Biochemist: A tryptophan sits amid leucines and asparagine-rich loops at this site on a carbohydrate-binding family 25 protein from Syntrophomonadaceae.

The target is: MASEIRMQGGVVASPYPVNTGENLKIIYNGLLAQSGADRVFLHMGYGPSTHWASIHDQEMMRTDRGFETTLKVERPDRINFCFKDSANNWDNNNGMNWSV

The starting minibinder is: QKLSKEEKIELLRERLLELGREAAKAIRKNKKALLAQIFFQNSFIQMVQDPSFIEEFLDKYSEKDLKKFYKKFVSKKLAKEIIDVYKELKKVVQ

A model of the two together, with the target as the first chain:
């Protein structure tokens, strides 16, 4: 069974650890979902937490666990991410974001 | 050694990001703060966190608006530190 990591703020990522070339699944059921957001977008980038590279936004699918999406890991760097809704409200884990 | 313009900007941005995260913690504990204030602070952090947005950040968030917001929702000391770093960053970026 693939391992997953449960992170504060309603985030689950699988598999953990994830390798370059693998698909990473992210499940989100945090502040935006609890505030009734219709649409949630993953905002992600690679590298240091203070300088994200190759920033990518990806709409997530609503499921019975909140919002889910899968991304292909294209670099061996740390993956940083946070979430926004269609009204440009952000959940960035009180500024700490999430990393895997 | 003397810092380049780019190095000064990076140091000030990182300091402002640190203060922004401290402000987020204070706002969560503040009885006057609602979701709108939490989201305001999250957006502030998001724009500071990405170096490519620094000029847009400085144009979008005025010193007056930031003063009004932080004086209402965080300590006097933290508000002053945020505004002082904001002003210095704006001066360096121009």
């Amino acid at each position: 069974m693939a391992s997953e990591i449960r992170m504060q703020g309603g985030v689950v990522a699988s598999p953990y650890p994830v390798n370059t070339g693998e698909n990473l699944k992210i499940i989100y059921n945090g502040l935006l979902a609890q505030s009734g957001a219709d649409r949630v977008f993953l905002h992600m980038g690679y590298g240091p937490s203070t300088h994200w590279a190759s920033i990518h936004d990806q709409e997530m699918m609503r499921t019975d666990r909140g919002f889910e999406t899968t991304l292909k890991v294209e670099r061996p760097d740390r993956i940083n991410f946070c979430f926004k809704d269609s009204a440009n409200n952000w959940d960035n884990n009180n500024g700490m974001n999430w990393s895997v | 050694q003397k810092l380049s313009k780019e190095e000064k900007i990076e140091l000030l941005r990182e300091r402002l990001l640190e203060l922004g995260r401290e402000a987020a913690k204070a706002i969560r504990k503040n009885k006057k703060a609602l979701l709108a204030q939490i989201f305001f602070q999250n957006s502030f952090i998001q724009m500071v966190q990405d170096p490519s947005f620094i000029e847009e950040f400085l144009d979008k968030y005025s010193e007056k608006d930031l003063k009004k917001f932080y004086k209402k929702f965080v300590s006097k000391k933290l508000a002053k530190e945020i505004i002082d770093v904001y002003k210095e960053l704006k001066k360096v970026v121009q």

How do they meet?

Structural biologist: Mainly through the binder's first two helices, with the second lying against that tryptophan, the target's W90. Every structure and binding effect here is a prediction, not an experimental finding.

Biochemist: Does L35N+N42R improve recognition of the target?

Structural biologist: No, predicted recognition worsens. In helix 2 of the starting binder, L35 touches target L31, while N42 hydrogen-bonds to the backbone of target W90. The new design has no reliable placement. Lost hydrophobic contact or arginine's bulk could be responsible.

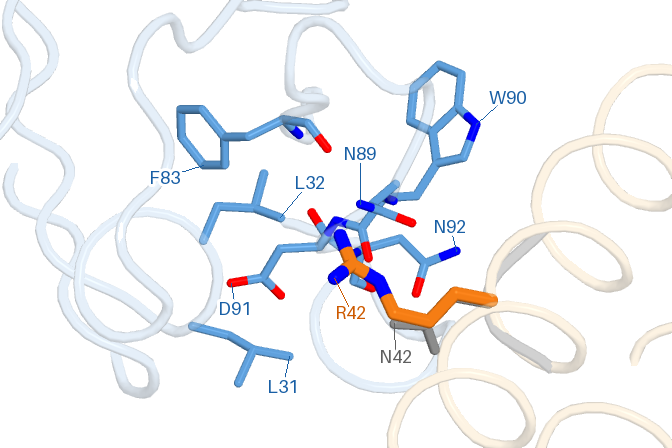
N42R overlaid on the earlier pose near target N89, W90 and N92, with the old side chain gray, the new orange and target residues blue. Dashes in these pictures mark polar contacts in a single prediction; only those that persist from model to model count as bonds in the text.

Biochemist: How does L17I+F39I fare against the current lead?

Structural biologist: It fares worse in the prediction, with no dependable pose. Binder L17, in helix 1, only grazes target T50, whereas F39, in helix 2, rests against target L31, L32 and N89. Isoleucine may cover that patch poorly, but neither replacement is isolated.

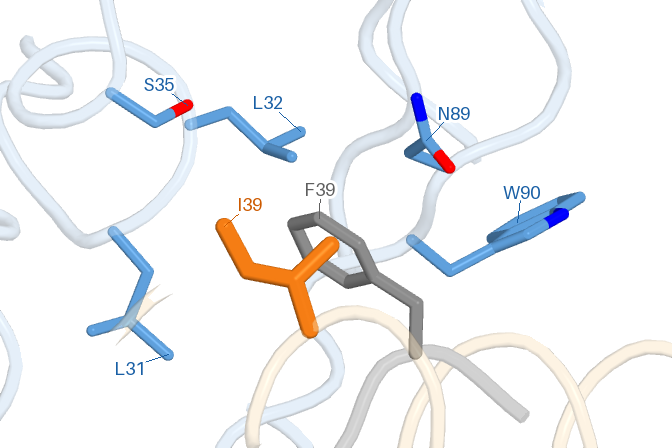
F39I near target L31, L32 and N89.

Biochemist: Would ordering R28Q give me a better binder?

Structural biologist: Yes, a better one is predicted, and it becomes the current lead. Glutamine keeps arginine's hydrogen bond from helix 1 to target N94 but loses its packing there. Binder Q46 gains packing against target N92, while binder P51 leaves target H51. A shorter, neutral amide may be enough for this asparagine partner.

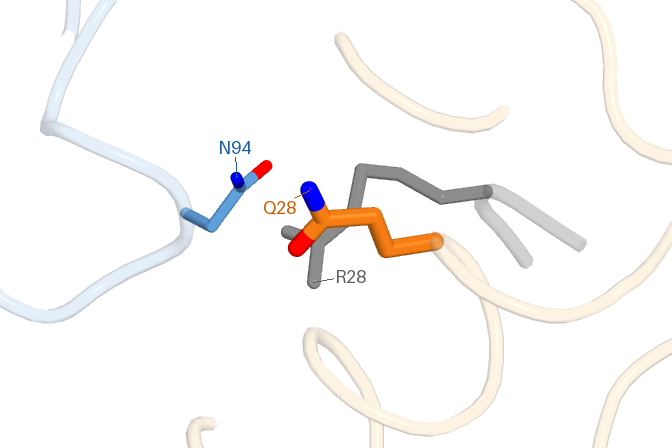
R28Q beside target N94.

Biochemist: Does R21Y+F39M improve recognition?

Structural biologist: No, predicted recognition worsens sharply, and the binding position becomes uncertain. Binder R21, in helix 1, hydrogen-bonds to the backbone of target G95. Tyrosine may not reproduce that geometry, and methionine lacks F39's flat ring. Either could matter.

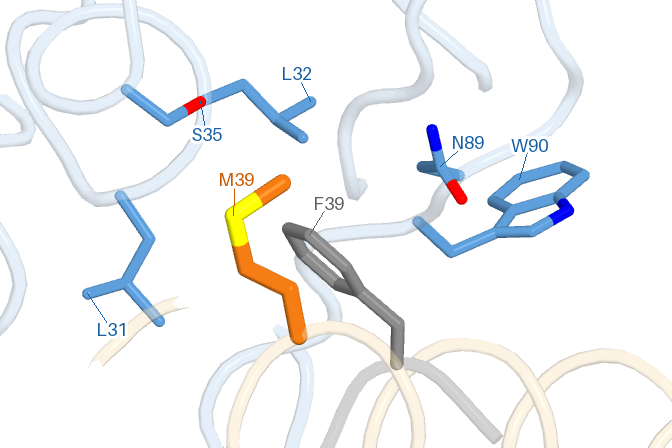
F39M near target L31, L32 and N89.

Biochemist: How does F39R alone fare?

Structural biologist: Far worse than the current lead, by prediction, with no convincing pose. A charged side chain replaces the ring covering target L31 and L32. Together with the isoleucine and methionine designs, this suggests that the patch prefers a broad, nonpolar face.

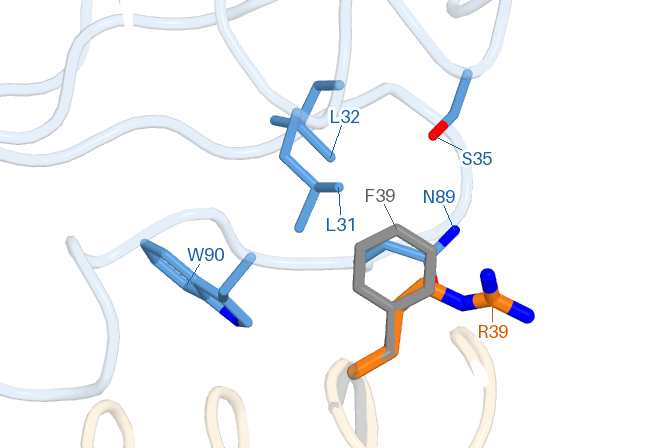
F39R overlaid on the earlier pose near target L31, L32 and N89.

Biochemist: Would Q28K+Q46E be a better binder to order?

Structural biologist: No, a much worse one is expected. Binder Q28 hydrogen-bonds to target N94, and Q46, in helix 2, lies against target W90 and hydrogen-bonds to N92. Both neutral amides become charged, and no trustworthy pose remains. Their effects cannot be separated.

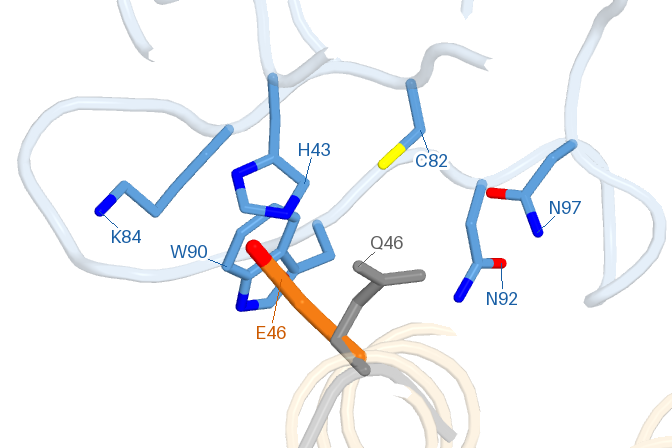
Q46E overlaid on the earlier pose near target H43, W90 and N92.

Biochemist: Does I54K improve recognition?

Structural biologist: No, computed recognition is much worse, and docking is unresolved. Binder I54, in helix 3, has no consistent contact with the target, so the contacts do not explain this.

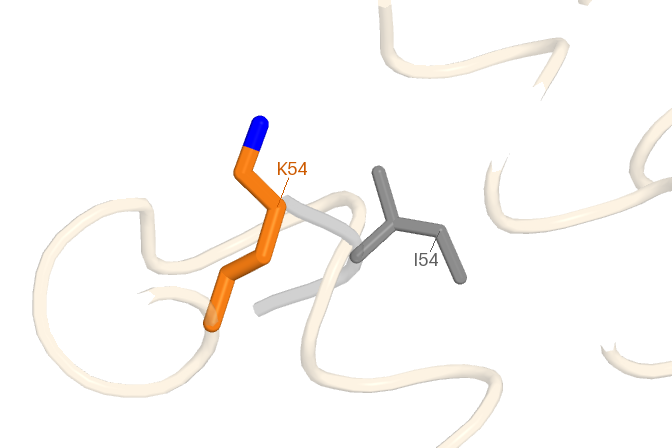
I54K overlaid on the earlier pose, with no target residue close enough to draw.

Biochemist: How does L34T fare?

Structural biologist: It is predicted to fare better and becomes the current lead. Neither leucine nor threonine at this binder loop position holds a target contact, although binder Q28 now nestles against target N94. The smaller, more polar residue may act indirectly, through the loop before helix 2.

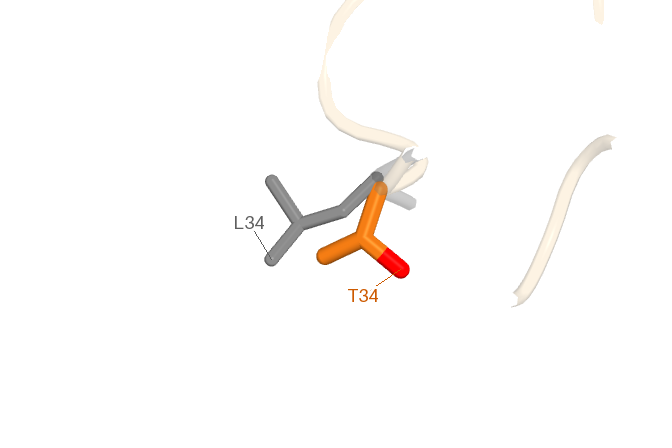
L34T, with no target residue close enough to draw.

Biochemist: Would ordering L35K get me a better binder?

Structural biologist: No, a worse one, as modelled. The binder trades leucine's nonpolar contact with target L31 for lysine's hydrogen bond to target S35. In this background, the exchange apparently does not pay.

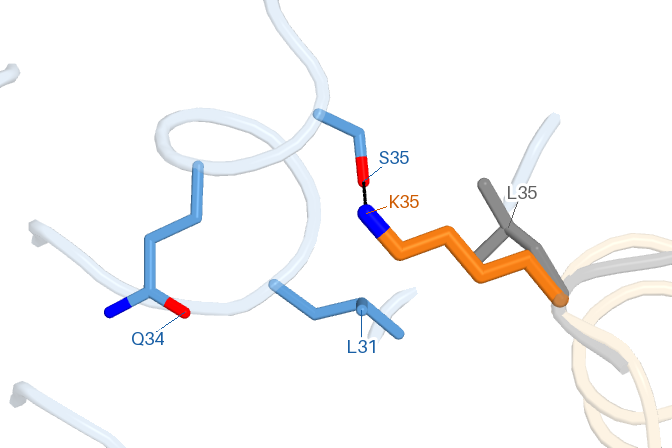
L35K near target L31, Q34 and S35.

Biochemist: Does I45N+I54K improve recognition?

Structural biologist: Yes, predicted recognition improves, making this the current lead. In helix 2, I45 rests on target G95, whereas N45 only brushes target N92, N94 and G95. K54 makes no lasting target contact. Binder R21 gains contact with target M96, but R13 and L17 let go of target T50, and Q28 loses its packing against target N94.

Asparagine may suit this polar loop, though the contacts hardly explain the gain. I54K does poorly alone, but that design also lacks L34T, so N45 cannot simply take the credit.

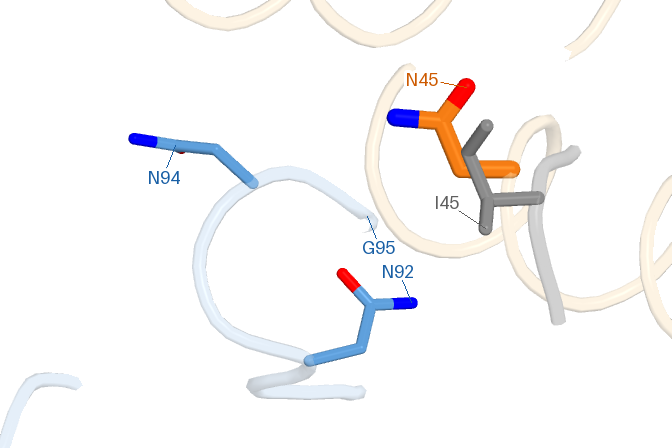
I45N near target N92, N94 and G95.

Biochemist: How does L35K+K64E fare?

Structural biologist: Far worse in the prediction, without a settled pose. Binder L35 now only skims target L31 and S35, and K64, in helix 4, has no regular target contact. The charge reversal might disturb the binder itself, but the contacts leave the cause open.

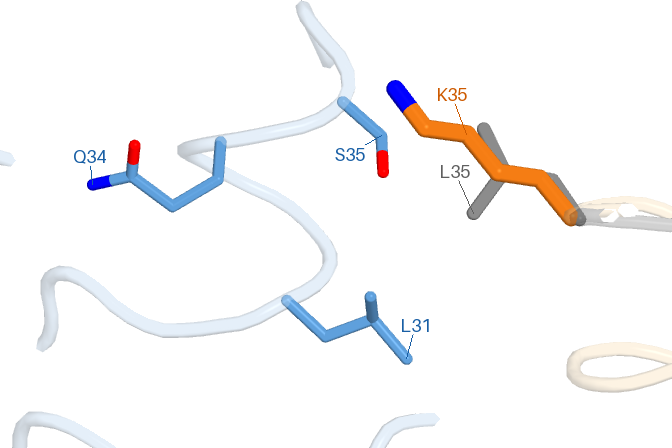
L35K near target L31, Q34 and S35.

Biochemist: Would F39R, made on the current lead, be a better binder to order?

Structural biologist: No, again a far worse one is predicted, with no credible placement. Binder F39 still covers target L31, L32 and N89, so the intervening replacements seem not to have eased the need for its ring.

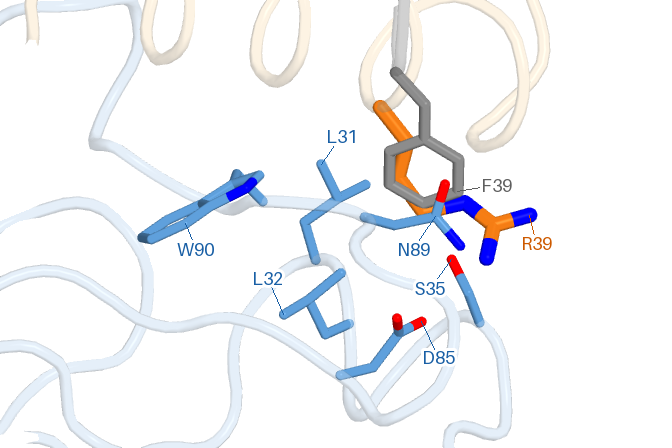
F39R near target L31, L32 and N89.

Biochemist: Does L35K+M47L improve recognition?

Structural biologist: Yes, modelled recognition improves, and this becomes the current lead. Binder K35 replaces leucine's glancing contacts with a hydrogen bond to target S35. Position 47, in helix 2, has no stable target contact with either side chain. In helix 1, E10 and R13 gain hydrogen bonds to target H51, and R13 recovers its bond to the backbone of target T50.

K35 also reaches S35 in the less favorable L35K design, so that bond alone is not enough. M47L or the changed background may help seat the helices.

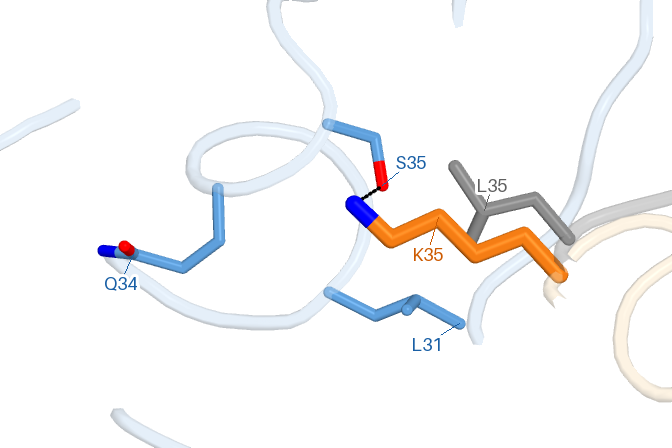
L35K beside target L31, Q34 and S35.

Biochemist: How does D50T fare?

Structural biologist: Far worse, by prediction, and the pose becomes unreliable. Binder D50, in the loop after helix 2, only just reaches target H43, which explains little. Aspartate often caps helices and shapes turns, so the role could be structural.

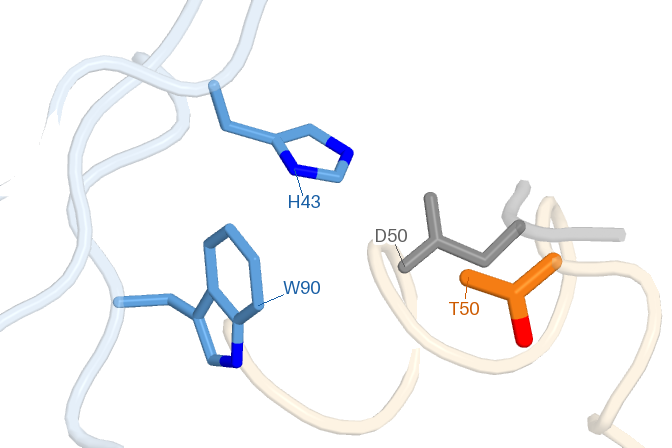
D50T overlaid on the earlier pose near target H43 and W90.

Biochemist: Would ordering K35F give me a better binder?

Structural biologist: No, a far worse one is expected, with no well-defined pose. Phenylalanine cannot make lysine's hydrogen bond to target S35. Since leucine is tolerated in earlier leads, the ring's bulk and rigidity may matter more than its hydrophobicity.

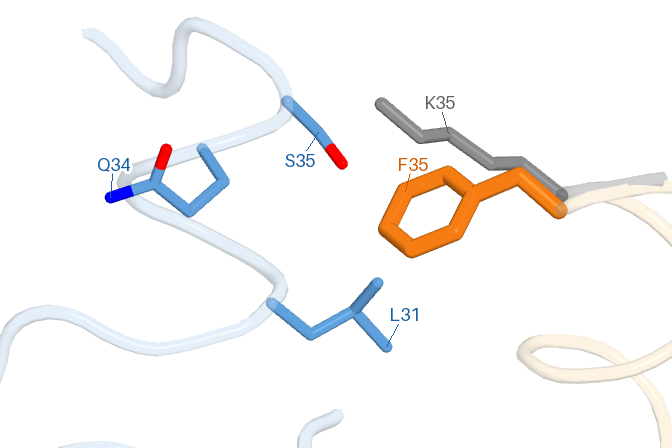
K35F overlaid on the earlier pose near target L31, Q34 and S35.

Biochemist: Does Q46A improve recognition?

Structural biologist: No, predicted recognition falls steeply, and the placement is uncertain. Alanine is too short to match binder Q46's contact with target W90 and cannot replace its hydrogen bond to N92. With the glutamate design, this suggests that a long, neutral amide suits the spot.

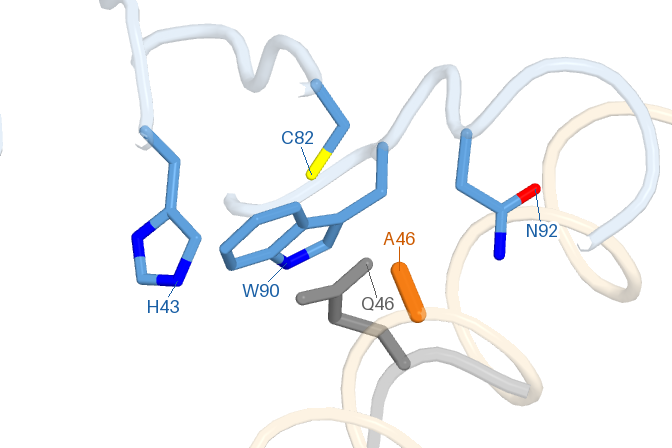
Q46A near target H43, W90 and N92.

Biochemist: Which design is best overall?

Structural biologist: The one carrying R28Q+L34T+L35K+I45N+M47L+I54K. It is predicted to be far better than the start, with a confidently modelled interface.

Its sequence is: QKLSKEEKIELLRERLLELGREAAKAIQKNKKATKAQIFFQNSFNQLVQDPSFKEEFLDKYSEKDLKKFYKKFVSKKLAKEIIDVYKELKKVVQ

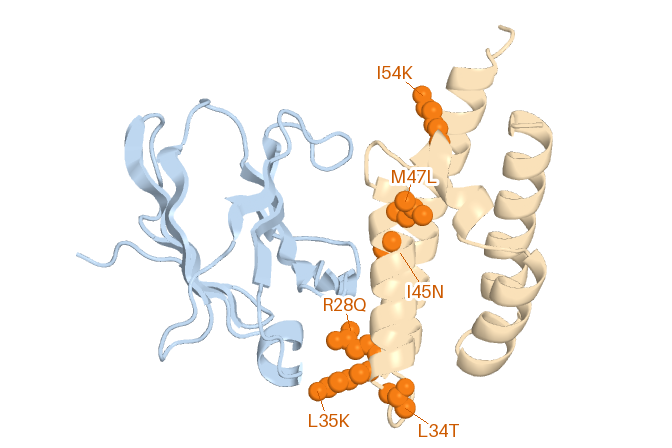
The final complex, with the target pale blue, the binder pale orange and side chains that differ from the start as orange spheres.

Biochemist: What does this target want from a binder?

Structural biologist: The predictions favor an aromatic ring among polar contacts. On binder helix 2, F39 covers target L31, L32 and N89, while the amides N42 and Q46 engage target W90 and N92. Binder N45 lies against target G95, and Q49 hydrogen-bonds to target N97.

On helix 1, the favored design has E10 and R13 bonding to target H51, R21 reaching the backbone of target G95, and small A24 and neutral Q28 meeting target N94. Several of these are never varied alone, so their support comes mainly from the modelled structure.

The predictions argue against arginine at binder position 39, alanine at 46, phenylalanine at 35 and threonine at 50. Lysines at 35 and 54 are favored only in combination with other replacements, so each needs judging in its own background.